# Supplementary Note: Heavy- and Light-Chain Mutations at an Antibody Interface with a DUF1488 Domain-Containing Protein

The surface covered by the binder is a mixed one, built from helices, strands and the loops between them. It offers small hydrophobic side chains, a few acidic ones and several arginines. It belongs to a DUF1488 domain-containing protein from Burkholderiaceae, and the binder is an antibody Fv with a heavy and a light variable domain. Structures and binding outcomes alike are computed from modelled complexes of the two proteins; none is measured.

Target sequence: MQIMFPNEAPEYSGPDLTLAFPAMIDGERVECTITAAALEDHFGAASPRAEDMLNAFDHHRDRIEACARRLLSETRAQCLVLRSGYVRFVQAHGNAS

Starting binder sequence: VH: QVQLQESGAEVMKPGASVKISCKATGYTSTSQNLEWMKQRPGGGLEYIGEINLRSGAAYYNEKFKGKATFTADTSSNTAYMQLSSLTSEDSAVYYCAREYGDNRYWGQGTTLTVSS VL: DIELTQSPATLSVTPGDSVSLSCRASQSVGIVLHWYQQKSHEPPRLLIKYVSTSLSGIPSRFSGSGSGTDFTLSINSVETEDFGMYFCGQELQSPITFGGGTKLEIK

In silico complex, binder last:
């Protein structure tokens, strides 16, 4: 399984309180999302406002993608949501960067 | 540390609205998201949505859009859920909950009975 | 929405018995599945997170296993304090969803 993250701007969703960003798994596109709560708890977002979420994502994209890579390798899902609890779980179990 | 205290039981007539409160104590990190859950008799749990207590930003499960409305009072660290146009299907125990650290903490529950 | 189906609906046992509770997902949730215990007239409490990671203070007789779509909560040598409802829940995808529960009751 080859996982790659295109360097595309993430897409904000106010109704979902998420940012969406793409991954490619063996050449197929998969949607990853990260919640506002995860960005606030772990990546420095000051609020769930779009500007704050986008700034946090931009400053920590490598770390966010590392969490997504691990989740994608475990789930084989076509889409996923990175929540604060999963980011914390990865950090506690010794595989976080 | 984290404690969630909900308002008391409610008995309501069909067509009315009700407002349930959840006061959070034992503050956590920057995110202050508080979740709302519904539990019908027989045990089925449903996620209604969540609200950020600091900003008031809210996410709703599509199933509950138009039924539930979240508000927050940042000064008292209290979340509110209003349920509108009540029917017997709204009779349930309603929980607030919050993820903090490795745990999810739950309020004691608010029993809502809607009867004609 | 991802549907979680728990079986059996009710499990009647004698203290000391070992039991397994099943949770089956309508599509893969990977390891993003949690188990909750709810005693009568109490809120749920988180018992096991991410399939197999017990919370602090949870007795070692509780263990979880599975991945993808099939998950099991095992209780080795049930004690009287263990009777109640058990729910699985997933949060890989929105909205968060729960199983219908298994009632563990005294025989």

Numbering runs sequentially along each chain, not by an antibody scheme. In the starting model, the heavy chain lies over target residues Leu17, Ala37, Glu40, Asp41 and Pro48. Its third CDR loop reaches Gly85 and Arg88. The light chain covers Leu71, Glu74, Thr75 and Phe89, and pairs with the strand residues Cys79 and Val81. Each round below applies its mutation to the incumbent, the best design so far.

## Round 1: tyrosine in place of light Val29

Bearing the tyrosine substitution at light Val29, in CDR-L1, the binder is predicted to bind the target less strongly than the starting design, which remains the incumbent. Valine makes only slight contact with target Thr75, whereas tyrosine packs against target Ala77. The new contact evidently does not pay for itself in the model; one possible reason is that a large ring is hard to accommodate here.

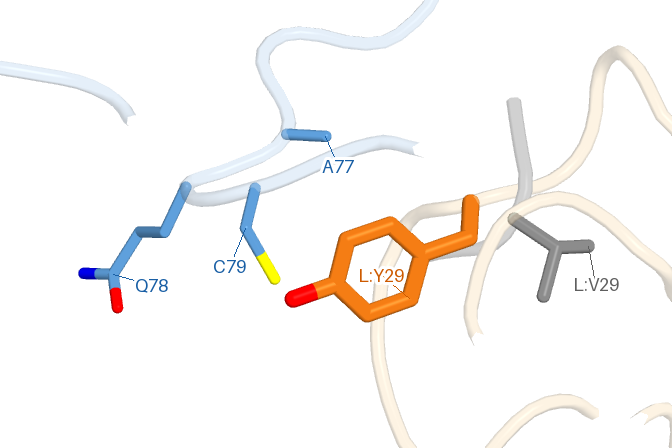
Close-up of tyrosine in place of light Val29, with the old side chain gray, the new one orange and target residues Ala77, Gln78 and Cys79 blue. Dashes in these pictures mark polar contacts in a single prediction; a bond that most other predictions lack is treated as absent in the text.

## Round 2: tryptophan in place of heavy Glu99

Summary for tryptophan in place of heavy Glu99, in CDR-H3: a large predicted setback, and the incumbent stays. The glutamate side chain hydrogen-bonds to the backbone of target Gly85. Tryptophan has no reliably modelled position, so no replacement contact can be claimed. The likely cost is the exchange of a compact, charged hydrogen-bonding group for a bulky, uncharged ring.

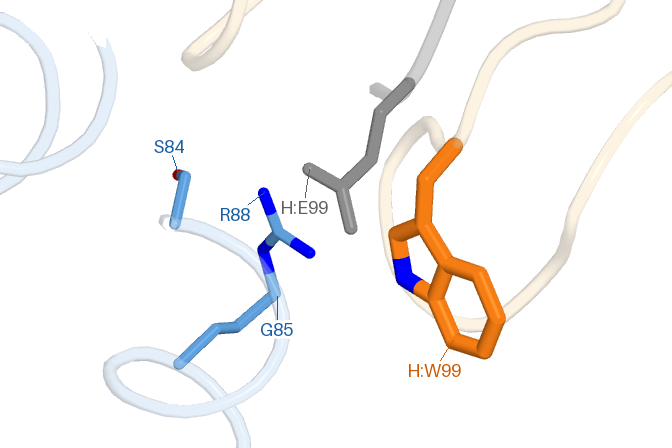
Close-up of tryptophan in place of heavy Glu99, with target residues Ser84, Gly85 and Arg88.

## Round 3: lysine in place of heavy Arg54 and tyrosine in place of heavy Ala57

What this pair of CDR-H2 mutations does, basically, is boost predicted binding, and both are carried forward in a new incumbent. Arg54 only grazes target Ala46, and Lys54 has no lasting contact in this model. Tyr57 packs on target Leu17 and Pro48, the same two residues that Ala57 touches, while heavy Ser31 loses its packing on target Ala37. Tyrosine's larger surface may cover the hydrophobic pair better, but the two mutations came together and their shares cannot be separated.

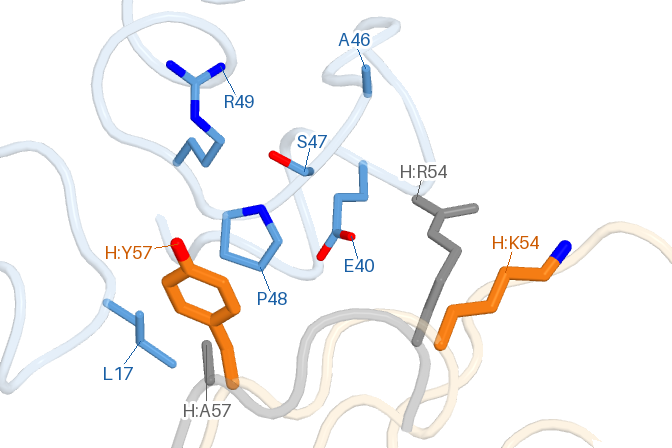
Close-up of tyrosine in place of heavy Ala57 and lysine in place of heavy Arg54, with target residues Leu17, Glu40, Ala46, Ser47, Pro48 and Arg49.

## Round 4: methionine in place of heavy Asn52

Re: methionine in place of heavy Asn52, also in CDR-H2 — the binder is predicted to hold the target more tightly, and the mutation joins the incumbent. Asn52 hydrogen-bonds to target Glu40. Met52 gives up that bond and packs instead across target Ala36, Ala37, Glu40 and Pro48. The surface is largely nonpolar at this point, so a long hydrophobic side chain probably gains more by covering it than asparagine does from one polar contact.

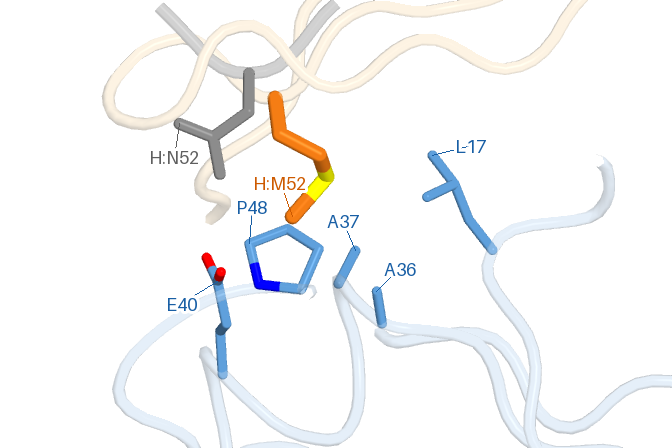
Close-up of methionine in place of heavy Asn52, with target residues Leu17, Ala36, Ala37, Glu40 and Pro48.

## Round 5: lysine in place of heavy Thr30

The variant with lysine in place of heavy Thr30, in CDR-H1, has been scored against the incumbent. Its predicted binding is judged better, and it becomes the new incumbent. The backbone of Thr30 hydrogen-bonds to target Arg88; the backbone of Lys30 bonds to target Asp41 instead. Nearby, heavy Ser29 now hydrogen-bonds to and packs on Asp41, and Ser31 regains its packing on Ala37, while Met52 loses its contact with Glu40. A positive charge beside these acidic target residues may also help, although no salt bridge from Lys30 is modelled.

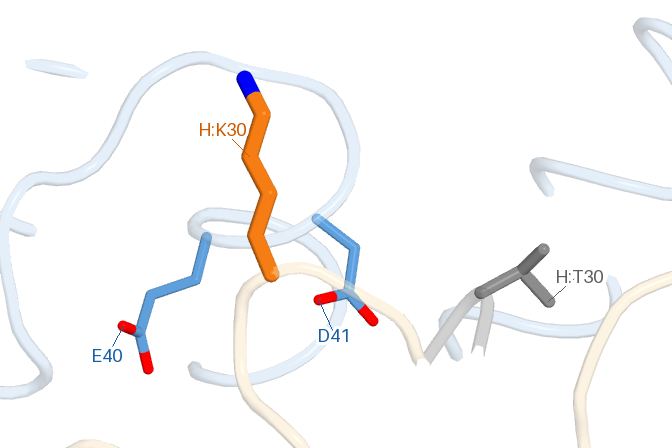
Close-up of lysine in place of heavy Thr30, with the old binder laid onto the new pose and target residues Glu40 and Asp41.

## Round 6: phenylalanine in place of heavy Tyr57

With phenylalanine installed at heavy Tyr57, the binder is expected to prove an equivalent one, and the incumbent is kept. Both side chains pack on target Leu17 and Pro48, and they differ only by tyrosine's hydroxyl. That group therefore seems to add little in the model, which suggests that the aromatic ring does most of the work here.

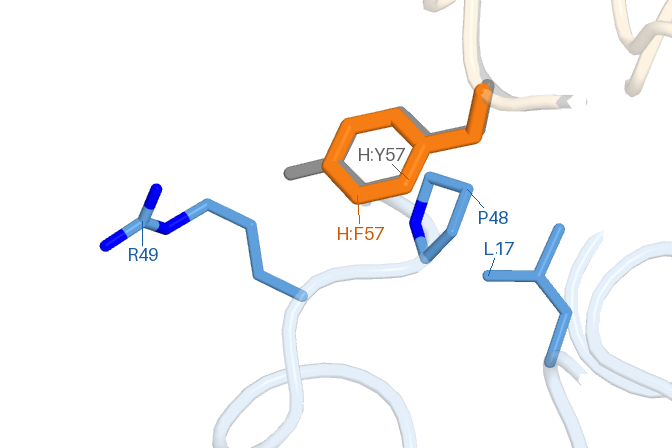
Close-up of phenylalanine in place of heavy Tyr57, with target residues Leu17, Pro48 and Arg49.

## Round 7: asparagine in place of light Ser28

Bearing asparagine in place of light Ser28, in CDR-L1, the binder is predicted to bind with unchanged strength, so the incumbent stays. Serine makes only light contact with target Thr75, Arg76 and Ala77; asparagine packs on Arg76. Elsewhere, heavy Glu35 loses a salt bridge with target Arg83. The gain and the loss may offset each other, though the contacts alone cannot establish that.

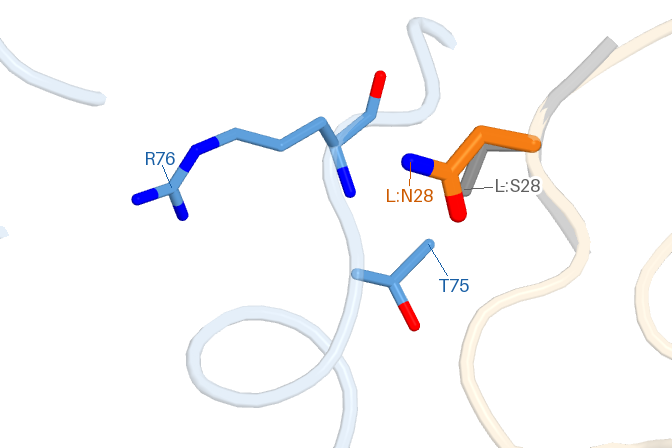
Close-up of asparagine in place of light Ser28, with target residues Thr75 and Arg76.

## Round 8: threonine in place of light Val29

Summary for threonine in place of light Val29: a neutral change by prediction, and the incumbent is retained. Valine's faint contact with target Thr75 disappears, while light Val32 picks up packing on target Leu71. Threonine is close to valine in size, so a modest change in polarity appears to be tolerated at a position that touches the target so little.

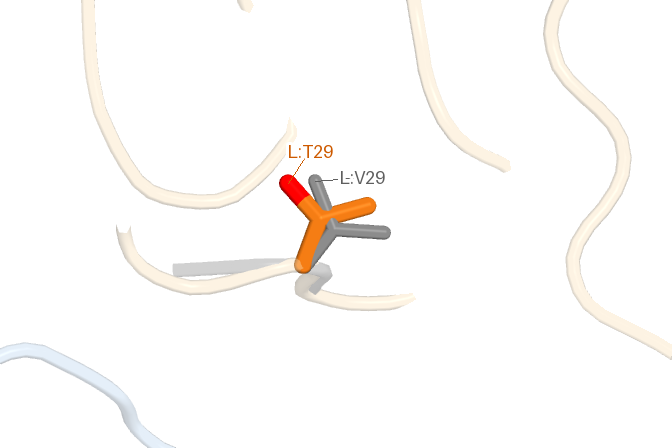
Close-up of threonine in place of light Val29, with no target residue near enough to be drawn.

## Round 9: glycine in place of heavy Ser31

What glycine in place of heavy Ser31 does, basically, is reduce predicted binding, and the incumbent stands. Ser31, in CDR-H1, packs on target Ala37 and Glu40 and hydrogen-bonds to Asp41 through both side chain and backbone. Gly31 keeps no lasting contact, and the bonds from neighbouring Ser29 and Lys30 to Asp41 vanish too. New contacts from Met52, Glu99 and Gly101 do not make up the difference. Glycine's lack of a side chain, and its flexibility, probably loosen this loop's hold.

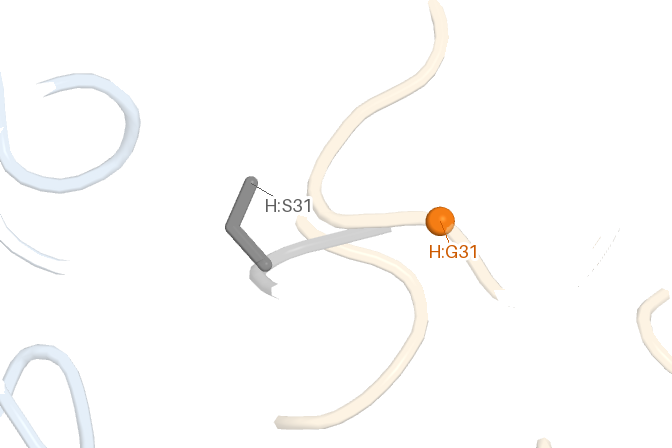
Close-up of glycine in place of heavy Ser31, with the old binder laid onto the new pose and no target residue near enough to be drawn.

## Round 10: arginine in place of heavy Asn33

Re: arginine in place of heavy Asn33, in CDR-H1 — the binder is predicted to hold the target much more loosely, and the incumbent is unchanged. Arginine keeps asparagine's packing on target Ala37 and adds a salt bridge with Asp41. Yet the contacts of Ser29 and Lys30 with Asp41 are lost. The bulky newcomer may displace its neighbours, but that only partly explains so large a drop, particularly as other contacts to Arg83 and Arg88 appear.

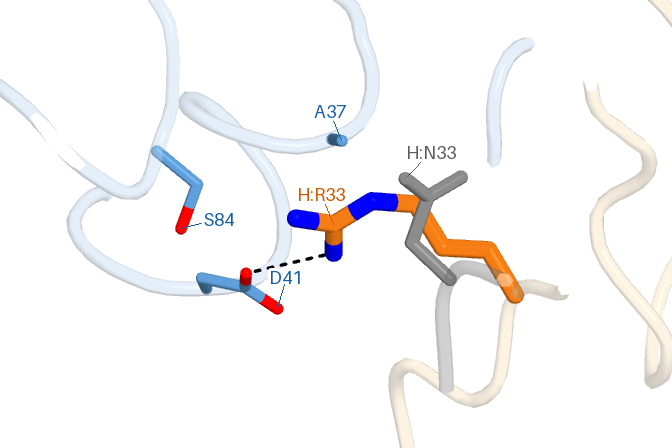
Close-up of arginine in place of heavy Asn33, with target residues Ala37, Asp41 and Ser84.

## Round 11: aspartate in place of heavy Tyr100

The variant with aspartate in place of heavy Tyr100, in CDR-H3, has been scored against the incumbent. Its predicted binding is judged worse, and it is not carried forward. Tyr100 brushes target Arg88; Asp100 makes no lasting contact, despite a charge opposite to arginine's. The contacts of Ser29 and Lys30 with Asp41 also go, while Met52 regains Glu40. Losing a large aromatic side chain is a plausible cause, though its own contact was slight.

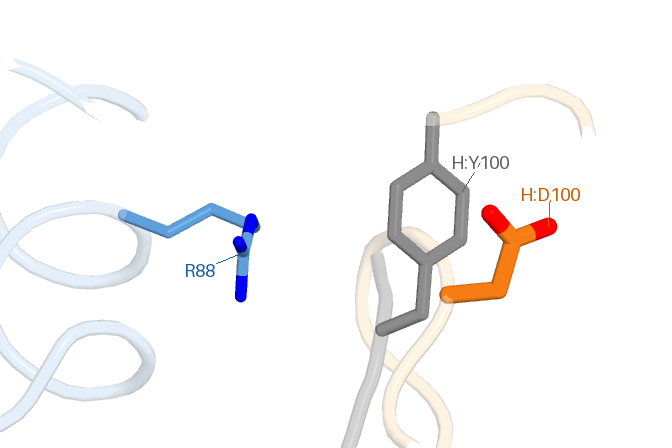
Close-up of aspartate in place of heavy Tyr100, with target residue Arg88.

## Round 12: valine in place of light Thr53

With valine installed at light Thr53, in CDR-L2, the binder is expected to prove equivalent, and the incumbent remains. Threonine and valine both pack on target Phe89. They are similar in size, so the hydroxyl that valine lacks seems to matter little against this aromatic neighbour.

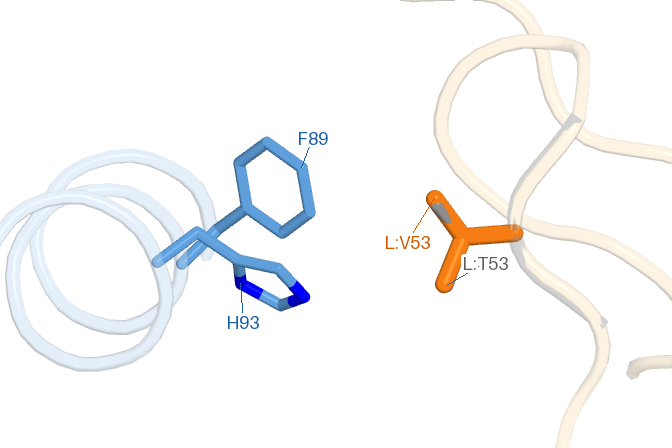
Close-up of valine in place of light Thr53, with target residues Phe89 and His93.

## Round 13: leucine in place of light Ser94

Bearing leucine in place of light Ser94, in CDR-L3, the binder is predicted to bind as strongly as before, and the incumbent is kept. Serine lightly touches target Val81 and Arg83, whereas leucine packs on Arg83. In exchange, light Ile96 loses its own packing on Arg83, and heavy Arg104 comes close to that like-charged residue. One hydrophobic contact seems largely to replace another.

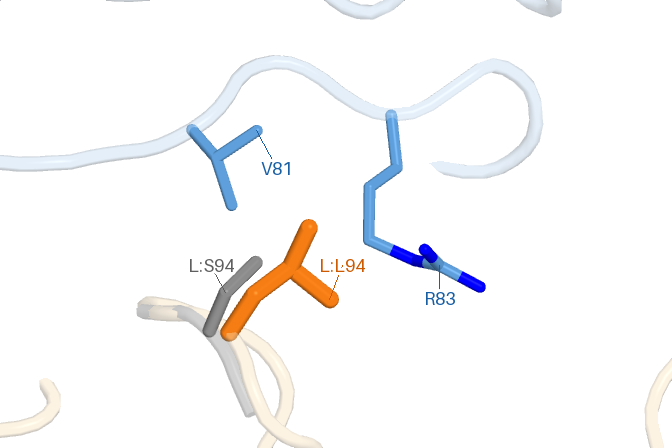
Close-up of leucine in place of light Ser94, with target residues Val81 and Arg83.

## Round 14: valine in place of heavy Ser29

Summary for valine in place of heavy Ser29, in CDR-H1: a predicted setback, with the incumbent retained. Ser29 hydrogen-bonds to and packs on target Asp41, and Val29 makes no lasting contact. The damage spreads, as Lys30 loses its backbone bond to Asp41 and Ser31 its packing on Ala37 and Glu40. Gains by Met52, Glu99 and Gly101 do not compensate. The wider loss along the loop is the likelier cause.

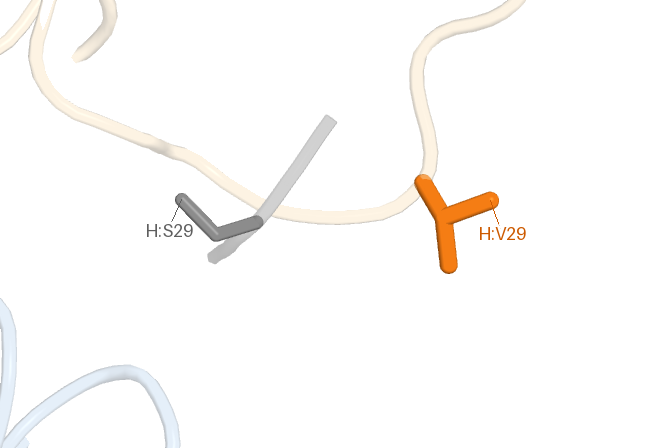
Close-up of valine in place of heavy Ser29, with the old binder laid onto the new pose and no target residue near enough to be drawn.

## Round 15: proline in place of heavy Ser29

What proline in place of heavy Ser29 does, basically, is leave predicted binding as it was, so the incumbent stays. Proline cannot supply serine's side-chain hydrogen bond and only skims target Asp41 and Arg88. Unlike with valine, however, the listed contacts of Lys30 and Ser31 persist, and Glu99 gains a bond to the backbone of Gly85. Serine's own bond thus appears dispensable when the rest of the loop stays engaged.

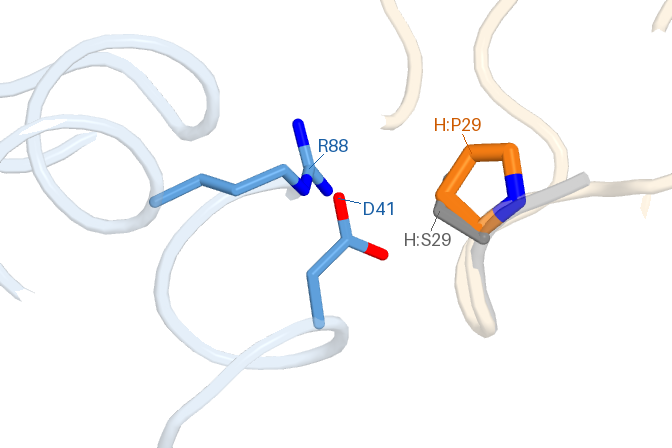
Close-up of proline in place of heavy Ser29, with target residues Asp41 and Arg88.

## Round 16: tyrosine in place of heavy Glu99 and alanine in place of light Gly30

Re: tyrosine in place of heavy Glu99 with alanine in place of light Gly30 — the binder is predicted to hold the target far more loosely, and neither mutation is kept. In the incumbent, Glu99 packs on target Gly85 and forms a salt bridge with Arg88, while light Gly30 barely meets Glu74 and Thr75. Neither new residue is placed reliably. Loss of the negative charge facing Arg88 is a reasonable suspect, but the pair does not isolate it.

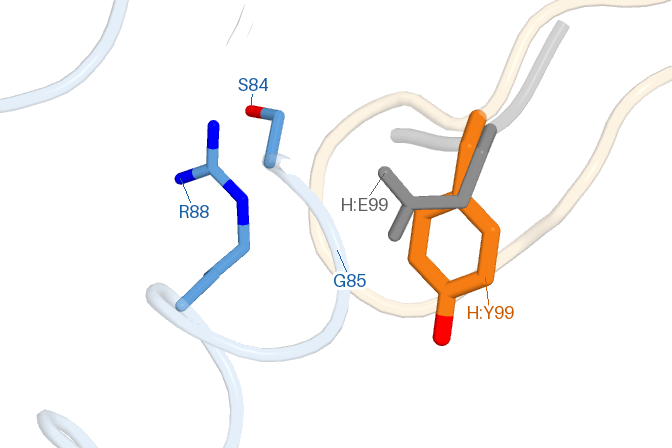
Close-up of tyrosine in place of heavy Glu99, with target residues Ser84, Gly85 and Arg88.

## Overall best design

The best design is the incumbent from Round 5, with Lys30, Met52, Lys54 and Tyr57 in the heavy chain and an unchanged light chain. It is predicted to bind far more strongly than the starting design. In its final model, Lys54 forms a salt bridge with target Glu40.

Final binder sequence: VH: QVQLQESGAEVMKPGASVKISCKATGYTSKSQNLEWMKQRPGGGLEYIGEIMLKSGYAYYNEKFKGKATFTADTSSNTAYMQLSSLTSEDSAVYYCAREYGDNRYWGQGTTLTVSS VL: DIELTQSPATLSVTPGDSVSLSCRASQSVGIVLHWYQQKSHEPPRLLIKYVSTSLSGIPSRFSGSGSGTDFTLSINSVETEDFGMYFCGQELQSPITFGGGTKLEIK

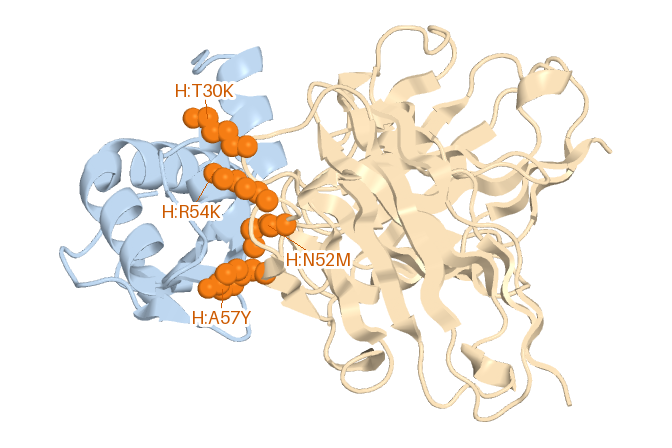
The whole final complex, with the target pale blue, the binder pale orange and the side chains that differ from the start shown as orange spheres.

## What this target wants from a binder

The predictions favor a heavy chain that covers the nonpolar patch around target Leu17, Ala36, Ala37 and Pro48. Position 52 suits a long hydrophobic side chain, and position 57 an aromatic one, with or without a hydroxyl; the benefit of Tyr57 over alanine was seen only alongside Lys54.

Around target Asp41, they favor lysine at heavy 30 and serine over glycine at 31. Position 29 accepts serine or proline but not valine, and arginine at 33 is best avoided despite its salt bridge. In CDR-H3, glutamate at 99 faces Arg88, and both aromatic replacements fared badly, one of them in a pair. Tyrosine is preferred to aspartate at 100.

The light chain looks more permissive at its edges: 28, 53 and 94 tolerate the changes tried, and 29 takes threonine but not bulky tyrosine. Light Tyr50, Leu92 and Gln93 make many of the modelled contacts, but they were never varied, so keeping them is prudent rather than proven.